The starting design is a nanobody of 117 residues, modelled against the helical surface of a four-helix bundle copper-binding protein from Niabella. The effect of each mutation is inferred from how a computed structure of the complex is rated, so neither structures nor outcomes are measured.

Target sequence: METFGNRMAELLNRCAAVCDHCAAACLKEKEVELLAACIEADMACAAVCRTTALLLELGIGEQNALLLCAEVCKHCADECNKHEHDHCRACTEICNECAVECGQSAVA

Starting nanobody sequence: QVQLQESGGGLVQAGGSLRLSCKASGITVSDALMTWYRQAPGKERELVALIFSGDEPFTVDSVKGRFTISRDNVQNTVYLEMNNLKPEDTAVYYCNALSVRYFAGYWGQGTQVTVSS

In silico complex, binder last:
Amino acid sequence: METFGNRMAELLNRCAAVCDHCAAACLKEKEVELLAACIEADMACAAVCRTTALLLELGIGEQNALLLCAEVCKHCADECNKHEHDHCRACTEICNECAVECGQSAVA
Amino acid sequence: QVQLQESGGGLVQAGGSLRLSCKASGITVSDALMTWYRQAPGKERELVALIFSGDEPFTVDSVKGRFTISRDNVQNTVYLEMNNLKPEDTAVYYCNALSVRYFAGYWGQGTQVTVSS
């Protein structure tokens, strides 16, 4: 049986994984110094998404966690959107989805 | 120093409209999660509406269709347009800014909205 928190936790953990992959891929690019802000945003977003997924399962601080997560995901999407690498575009897409879902859940 | 100043509150008849303003200084509203909260007497502060740095707004179900949050980046101001007001909307309305970059939240002093029946 699926619950609302289970679906959201799956999205958040998938977003975290995509952000981690993006950071790792950015580190292998020739001009890595141009990707520093993106790498930092990826790492922060992954950490916040995983933490939010845990807090939702625990039933602790859900609204505040979702608000922080939504804004962190939006920031990450905006940073990644400055670059045209495939991993940056994938991260942009999932982080935008995650930001919207977190914002929707915070107001529900 | 970050400051948020709410204005536009007042006394209005049920069914009426108000527009609240939140003027920010020391922080850029387009770089923060901007929210409106309200607190009725004897109750806890509750979320009403939010707008991301990316301009996507959300409102709670109890005010959906009646309240609209928006942002003016030139004036560095966030608005809450409130229509079809009801007595249960009576509260002090607070503006909040959440800066992910600094991991800090900032509050205004609040503006009173009173809806008479």
């Amino acid at each position: 049986m699926e619950t609302f928190g289970n679906r959201m936790a799956e999205l958040l953990n998938r977003c975290a994984a995509v952000c981690d992959h993006c950071a790792a891929a950015c580190l292998k690019e020739k001009e890595v110094e141009l990707l520093a802000a993106c790498i930092e945003a990826d790492m922060a977003c992954a950490a916040v998404c995983r933490t939010t997924a845990l807090l939702l399962e625990l039933g602790i601080g859900e609204q505040n966690a979702l608000l922080l997560c939504a804004e962190v995901c939006k920031h990450c999407a905006d940073e990644c959107n400055k670059h045209e690498h495939d991993h940056c575009r994938a991260c942009t897409e999932i982080c935008n989805e995650c930001a919207v879902e977190c914002g929707q859940s915070a107001v529900a | 120093q970050v400051q948020l100043q709410e204005s536009g509150g007042g006394l209005v008849q049920a069914g009426g409209s108000l527009r609240l303003s939140c003027k920010a200084s020391g922080i850029t509203v387009s770089d923060a999660l901007m929210t409106w909260y309200r607190q009725a007497p004897g109750k806890e502060r509750e979320l009403v509406a939010l707008i991301f740095s990316g301009d996507e707004p959300f409102t709670v179900d109890s005010v959906k269709g009646r309240f609209t949050i928006s942002r003016d980046n030139v004036q560095n101001t966030v608005y809450l347009e409130m229509n079809n007001l009801k007595p249960e909307d009576t509260a002090v309305y607070y503006c909040n800014a959440l800066s992910v970059r600094y991991f800090a939240g900032y509050w205004g002093q609040g503006t009173q909205v009173t809806v008479s029946s």

Residues are numbered sequentially along each chain, not by an antibody scheme. In the binder's CDR2, Ser53 hydrogen-bonds to target Glu71 through its backbone and side chain. Phe52 rests on target Ala70, Ala99 and Gly103, and Phe58 covers the stretch from target Val100 to Val107. Binder Leu47, Leu50 and Val60 also meet Val107. Leu33 in CDR1 lies against target Leu67 and Glu71, while CDR3 reaches target Leu68, Glu71 and Val72. Each trial mutates the template, the best design so far, and is compared with it.

Trial 1 changes binder alanine 32 to phenylalanine and phenylalanine 58 to glycine. Ala32 grazes target Glu71, and Phe58 covers target Val100, Gly103, Gln104 and Val107. Predicted affinity decreases. Phe32 finds no stable partner, Gly58 only brushes Val107, and binder Ser53 loses its hydrogen bonds. Removing the ring probably costs buried surface, although the two effects are not separated.

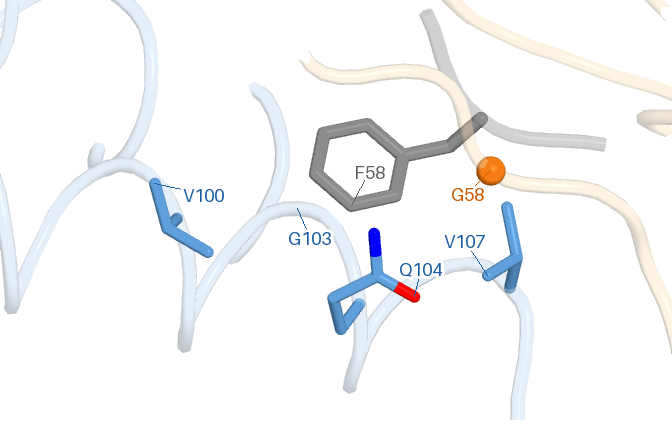
Phenylalanine 58 to glycine beside target Val100, Gly103, Gln104 and Val107, with the old side chain gray, the new one orange and target residues blue in all close-ups. The close-ups each come from a single predicted structure, whose polar contacts are dashed; some don't hold up in repeat predictions, and the text doesn't count them.

Trial 2 mutates binder serine 53 to valine and phenylalanine 58 to isoleucine, replacing a hydrogen-bond partner of target Glu71 and the same ring. The pair decreases predicted affinity. Val53 meets target Lys74 but forms no bond to Glu71, and Ile58 falls short of target Val100. Either loss could contribute.

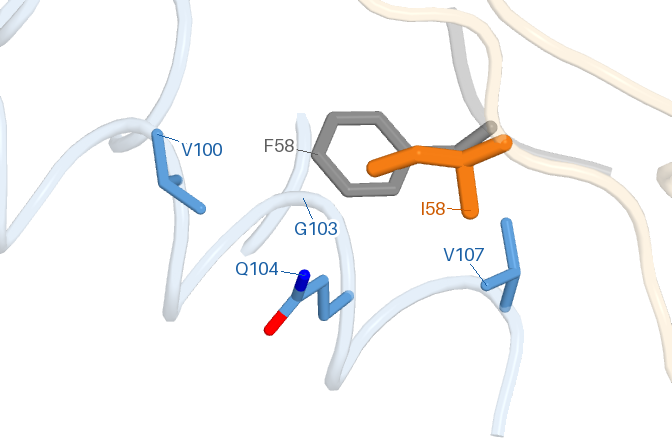
Phenylalanine 58 to isoleucine, with target Val100, Gly103, Gln104 and Val107.

Trial 3 changes binder leucine 33 to arginine and phenylalanine 103 to glutamate. Leu33 contacts target Leu67 and Glu71, and Phe103 contacts target Leu68. Predicted affinity decreases. The variant cannot be placed reliably, so its contacts are unknown, but charges plausibly suit these leucine-facing positions poorly.

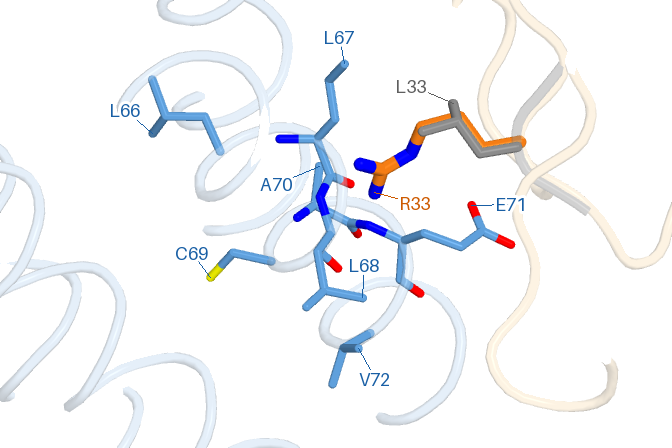
Leucine 33 to arginine, overlaid on the template's pose, with target Leu66 to Val72.

Trial 4 mutates binder leucine 33 to glycine and proline 57 to alanine. Leu33 lies on target Leu67 and Glu71, whereas Pro57 has no lasting contact. Predicted affinity increases, and both mutations enter the template. Gly33 just grazes Glu71, and Ala57 stays clear of the target. New contacts do not explain the gain; relief of crowding at 33 or a freer backbone at 57 might.

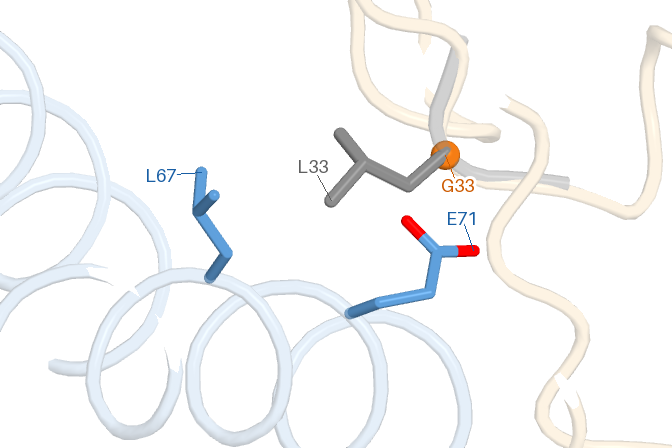
Leucine 33 to glycine, with target Leu67 and Glu71.

In trial 5, binder glycine 33 to aspartate accompanies serine 53 to glycine. Gly33 is at the edge of target Glu71, to which Ser53 is hydrogen-bonded. A large decrease in predicted affinity follows. Asp33 forms hydrogen bonds with Glu71 but brings like charges together, and Gly53 gives up the serine's bonds. Repulsion and the lost anchor probably outweigh the new bonds.

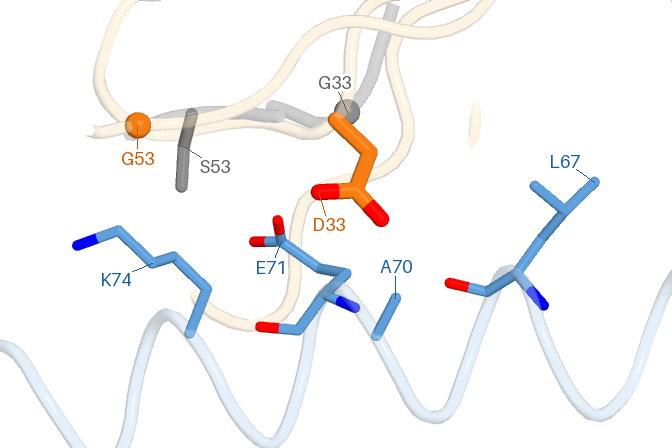
Glycine 33 to aspartate and serine 53 to glycine, with target Leu67, Ala70, Glu71 and Lys74.

Trial 6 changes binder phenylalanine 52 to aspartate and leucine 98 to isoleucine. Phe52 rests on target Ala70, Ala99 and Gly103, and Leu98 on target Leu68. Predicted affinity is about the same, and the template stands. Asp52 abandons the ring's contacts and sits near the like charge of target Glu71, while Ile98 adds target Leu67. A loss and a gain may cancel, or the ring may contribute little.

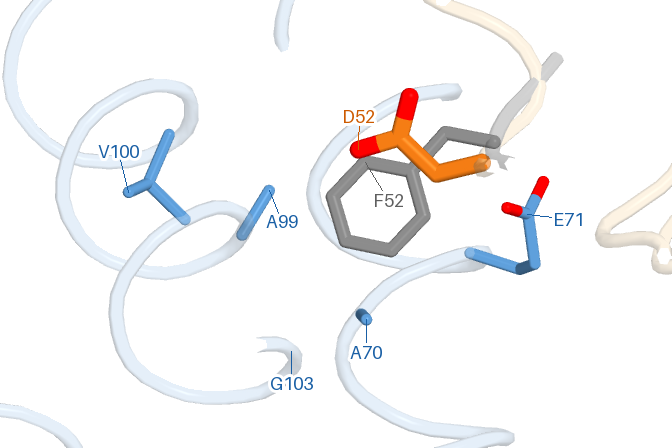
Phenylalanine 52 to aspartate, with target Ala70, Glu71, Ala99, Val100 and Gly103.

Trial 7 combines binder leucine 50 to valine with leucine 98 to isoleucine. In the template, Leu50 touches target Leu67 and Leu98 touches target Leu68. Predicted affinity increases, and both mutations are carried forward. Val50 keeps its contact, Ile98 spans Leu67, Leu68 and Glu71, and binder Leu47 and Phe52 also reach Leu67, although Phe58 slips off target Val100. The two beta-branched residues may together fit the leucine patch more closely.

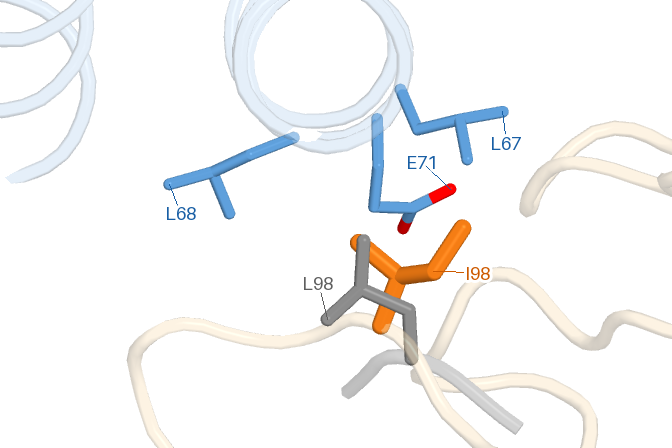
Leucine 98 to isoleucine, with target Leu67, Leu68 and Glu71.

Trial 8 makes one mutation, binder alanine 32 to arginine, at a position that only skims target Glu71. Predicted affinity decreases. Arg32 remains just as peripheral and forms no salt bridge despite its opposite charge. The contacts leave the decrease unexplained.

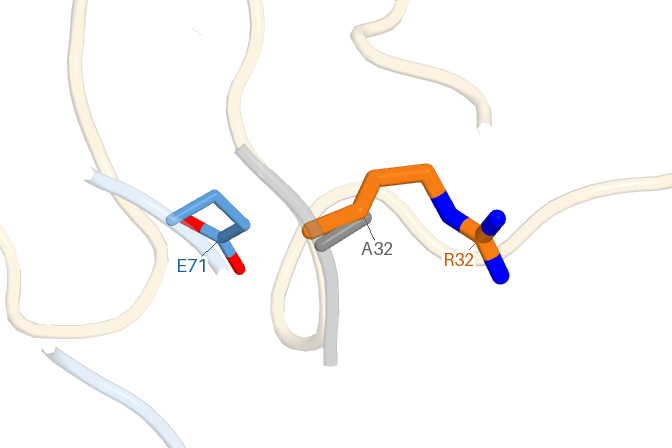
Alanine 32 to arginine, with target Glu71.

Trial 9 changes binder alanine 32 to methionine and phenylalanine 58 to isoleucine. Ala32 borders target Glu71, and Phe58 now covers target Gly103, Gln104 and Val107. The result is a decrease in predicted affinity. Met32 adds no contact, Ile58 misses Gln104, and binder Phe52 leaves target Leu67. Thinner packing at 58 is a possible cause.

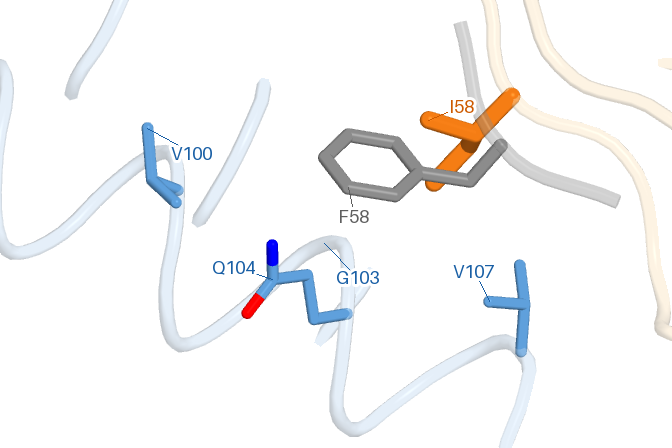
Phenylalanine 58 to isoleucine, with target Val100, Gly103, Gln104 and Val107.

Trial 10 mutates binder glycine 33 to glutamate and phenylalanine 52 to tyrosine. In the current template, the Gly33 backbone hydrogen-bonds to target Glu71, and Phe52 contacts target Leu67, Ala70, Glu71 and Gly103. Predicted affinity decreases sharply. Glu33 loses the bond and places its negative charge beside Glu71, Tyr52 keeps only Ala70 and Gly103, and binder Ile98 lifts off target Leu67 and Leu68. Repulsion and crowding are both likely contributors.

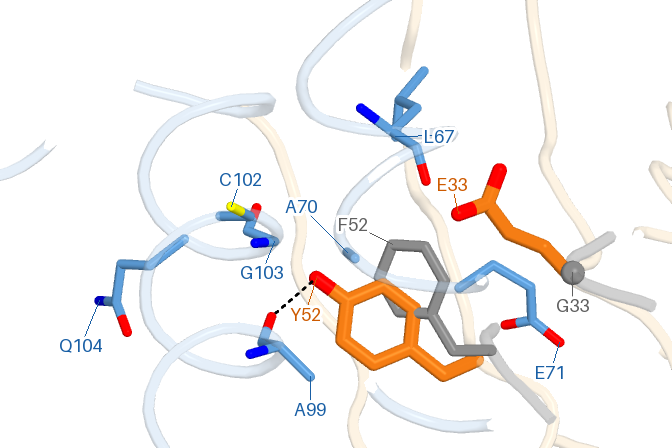
Glycine 33 to glutamate and phenylalanine 52 to tyrosine, with target residues including Leu67, Ala70, Glu71 and Gly103.

Trial 11 introduces binder alanine 32 to phenylalanine and valine 50 to phenylalanine. Ala32 is barely in reach of target Glu71, and Val50 sits on target Leu67. Predicted affinity again shows a large decrease. Phe32 makes no stable contact. Phe50 still meets Leu67, but binder Phe52 loses target Leu67 and Gly103, and Ser53 loses its backbone bond to Glu71. The added bulk may displace CDR2.

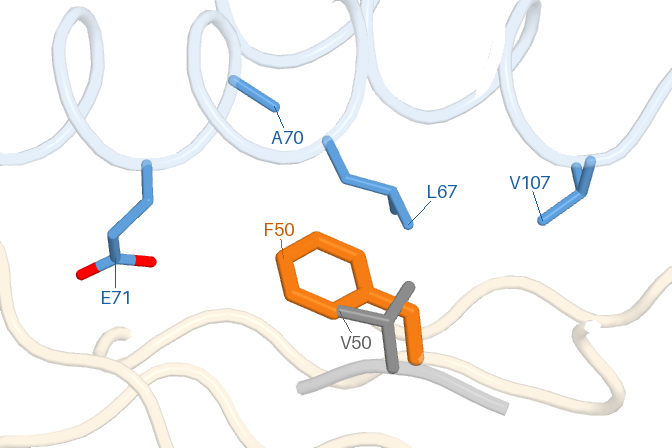
Valine 50 to phenylalanine, with target Leu67, Ala70, Glu71 and Val107.

Trial 12 changes only binder phenylalanine 52 to leucine, replacing the ring that lies against target Leu67, Ala70, Glu71 and Gly103. This increases predicted affinity, and Leu52 joins the template. It packs along target Ala70, Glu71 and Lys74, and binder Phe58 regains target Val100. The smaller side chain probably suits the nonpolar stems of Glu71 and Lys74 while leaving Phe58 room to settle.

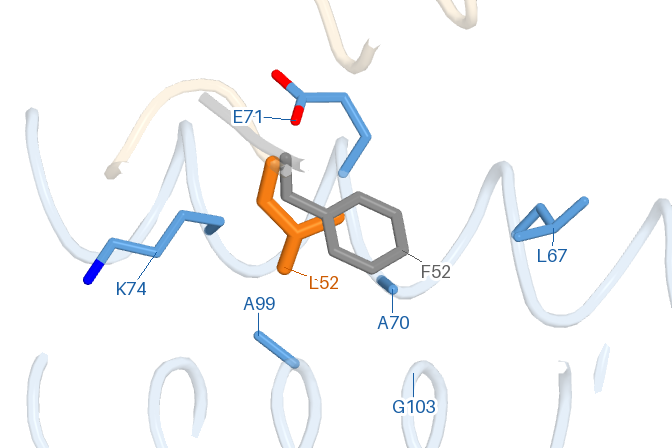
Phenylalanine 52 to leucine, with target Leu67, Ala70, Glu71, Lys74, Ala99 and Gly103.

Trial 13 pairs binder phenylalanine 58 to glycine with isoleucine 98 to leucine. Phe58 covers target Val100, Gly103, Gln104 and Val107, and Ile98 bridges target Leu67 and Leu68. Predicted affinity decreases. Gly58 scarcely reaches Val107, Leu98 holds only Leu68, and binder Leu52 leaves Glu71 and Lys74. Packing is reduced on both target helices, which probably accounts for the result.

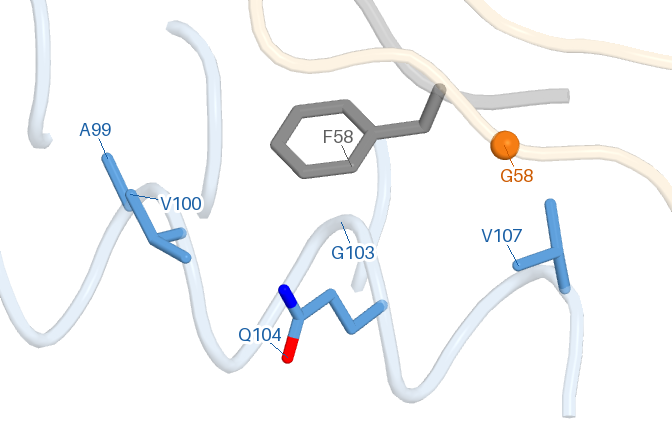
Phenylalanine 58 to glycine, with target Ala99, Val100, Gly103, Gln104 and Val107.

Trial 14 mutates binder leucine 52 to proline and phenylalanine 58 to methionine. Leu52 lines target Ala70, Glu71 and Lys74, and Phe58 extends from target Val100 to Val107. Predicted affinity decreases steeply. Pro52 only brushes Glu71, and Met58 loses Val100. Besides removing contacts, proline may distort the backbone next to binder Ser53.

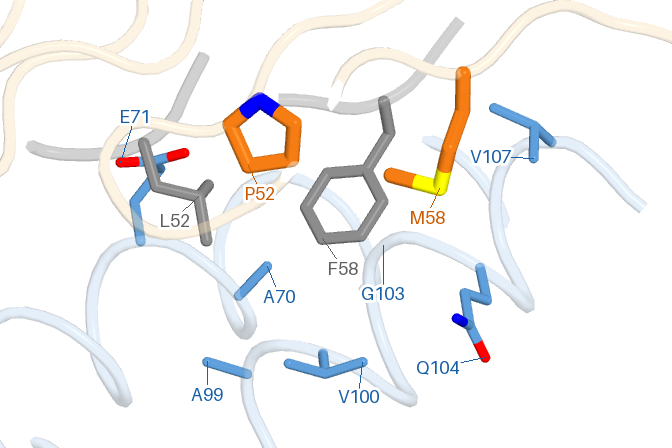
Leucine 52 to proline and phenylalanine 58 to methionine, with target residues including Ala70, Glu71, Val100 and Val107.

Trial 15 tests binder phenylalanine 58 to leucine alone, at the position facing target Val100, Gly103, Gln104 and Val107. The decrease in predicted affinity is large. Leu58 keeps all but Val100, and binder Leu52 comes away from target Glu71 and Lys74. Because Gly103 has no side chain, it likely leaves a shallow hollow that a flat ring covers better than a branched chain does.

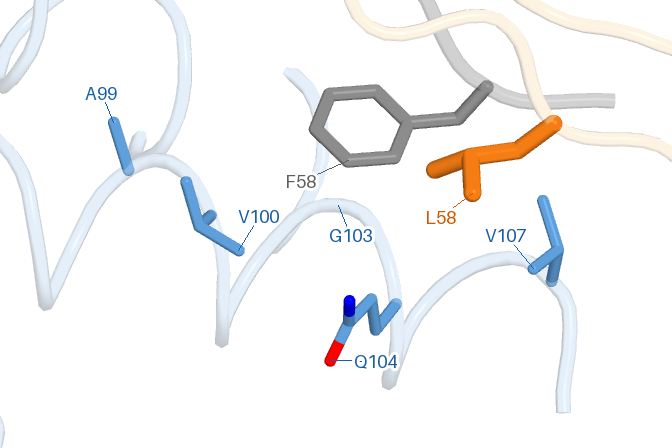
Phenylalanine 58 to leucine, with target Ala99, Val100, Gly103, Gln104 and Val107.

Trial 16 changes binder serine 99 to aspartate in CDR3, where the serine lightly touches target Leu68. Predicted affinity is essentially unchanged, and the mutation is not kept. Asp99 makes no lasting contact, so its charge probably matters little. Elsewhere, losses such as the Gly33 hydrogen bond may be offset by gains such as binder Leu47 on target Val107.

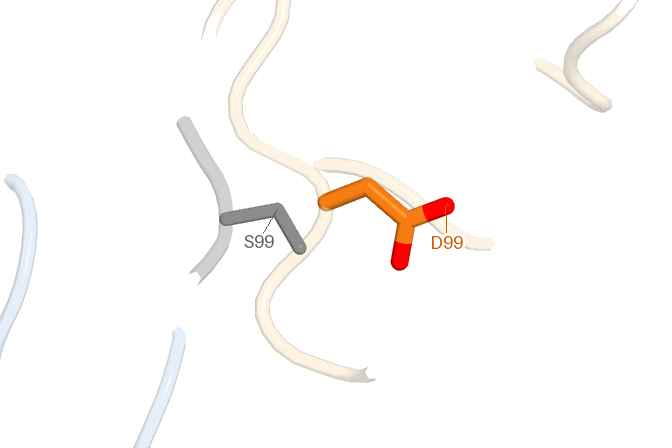
Serine 99 to aspartate, with no target residue near enough to draw.

Trial 17 combines binder aspartate 31 to glutamate with glycine 54 to aspartate. Asp31 grazes target Glu71, and Gly54 grazes target Lys74 and Asp78. Predicted affinity decreases. Glu31 remains peripheral, while Asp54 forms a salt bridge with Lys74. The contacts do not explain the loss, though an exposed salt bridge may be worth less than the backbone freedom of glycine.

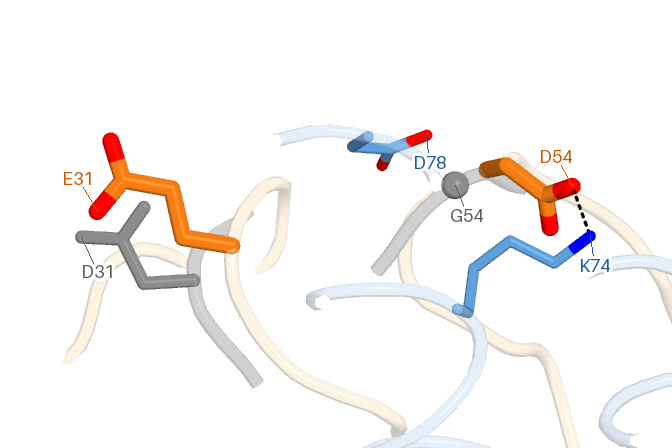
Aspartate 31 to glutamate and glycine 54 to aspartate, with target Lys74 and Asp78.

Trial 18 isolates binder phenylalanine 58 to methionine, replacing the ring over target Val100, Gly103, Gln104 and Val107. It decreases predicted affinity. Met58 misses Val100, and binder Leu52 loses target Lys74. Methionine's flexibility may let it mimic the ring better than leucine does. The decrease is milder than in trial 14, suggesting that Pro52 carries a cost of its own.

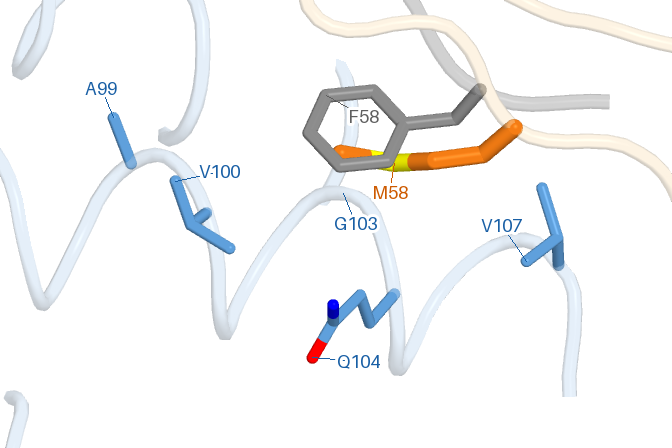
Phenylalanine 58 to methionine, with target Ala99, Val100, Gly103, Gln104 and Val107.

Trial 19 mutates binder glycine 33 to phenylalanine and glycine 54 to aspartate. Gly33 bonds to target Glu71 through its backbone, and Gly54 borders target Lys74 and Asp78. Predicted affinity decreases greatly. Asp54 again pairs with Lys74. Phe33 contacts target Leu67, Leu68 and Glu71, but the backbone bond is gone and binder Ile98 loses both leucines. The ring probably intrudes on the space that Ile98 needs.

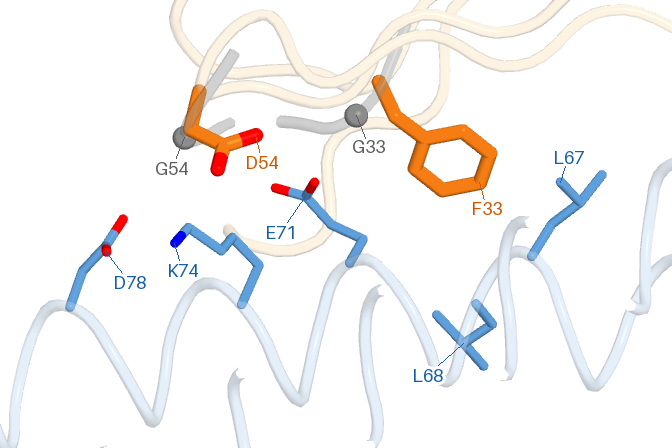
Glycine 33 to phenylalanine and glycine 54 to aspartate, with target Leu67, Leu68, Glu71, Lys74 and Asp78.

The best design overall comes from trial 12, with a confidently modelled interface and a predicted affinity far above that of the start. It carries leucine 33 to glycine, leucine 50 to valine, phenylalanine 52 to leucine, proline 57 to alanine and leucine 98 to isoleucine.

Final nanobody sequence: QVQLQESGGGLVQAGGSLRLSCKASGITVSDAGMTWYRQAPGKERELVAVILSGDEAFTVDSVKGRFTISRDNVQNTVYLEMNNLKPEDTAVYYCNAISVRYFAGYWGQGTQVTVSS

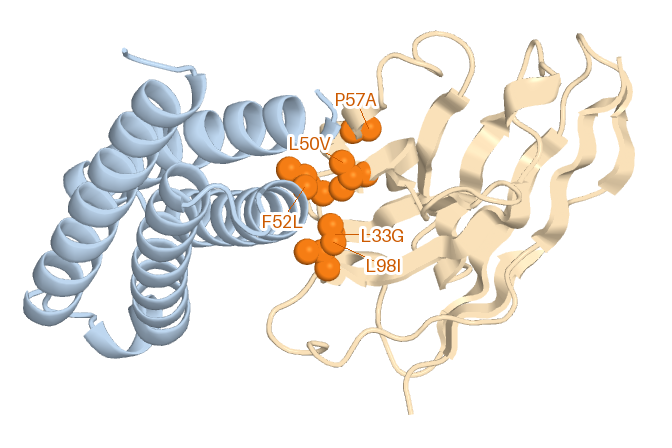
The final complex, with the target pale blue, the binder pale orange and side chains that differ from the start as orange spheres.

For this target, the predictions favor neutral hydrogen-bond partners for Glu71, supplied by binder Ser53 and the backbone of Gly33. Around target Leu67 and Leu68 they favor compact aliphatic side chains, namely binder Val50 and Ile98, supported by framework Leu47. Binder position 52 does best with leucine, lying along target Ala70, Glu71 and Lys74. On the other helix, the surface formed by target Val100, Gly103, Gln104 and Val107 favors the flat ring of binder Phe58, with Val60 beside it on Val107.

The predictions disfavor aliphatic substitutes at binder position 58 and arginine at 32. On the less certain evidence of paired mutations, they also disfavor charge or bulk at 33, large side chains at 32 and 50, proline at 52, removal of Ser53 and aspartate at 54. A new contact or salt bridge does not by itself raise predicted affinity, and the favored side chains are those that leave their neighbors well seated.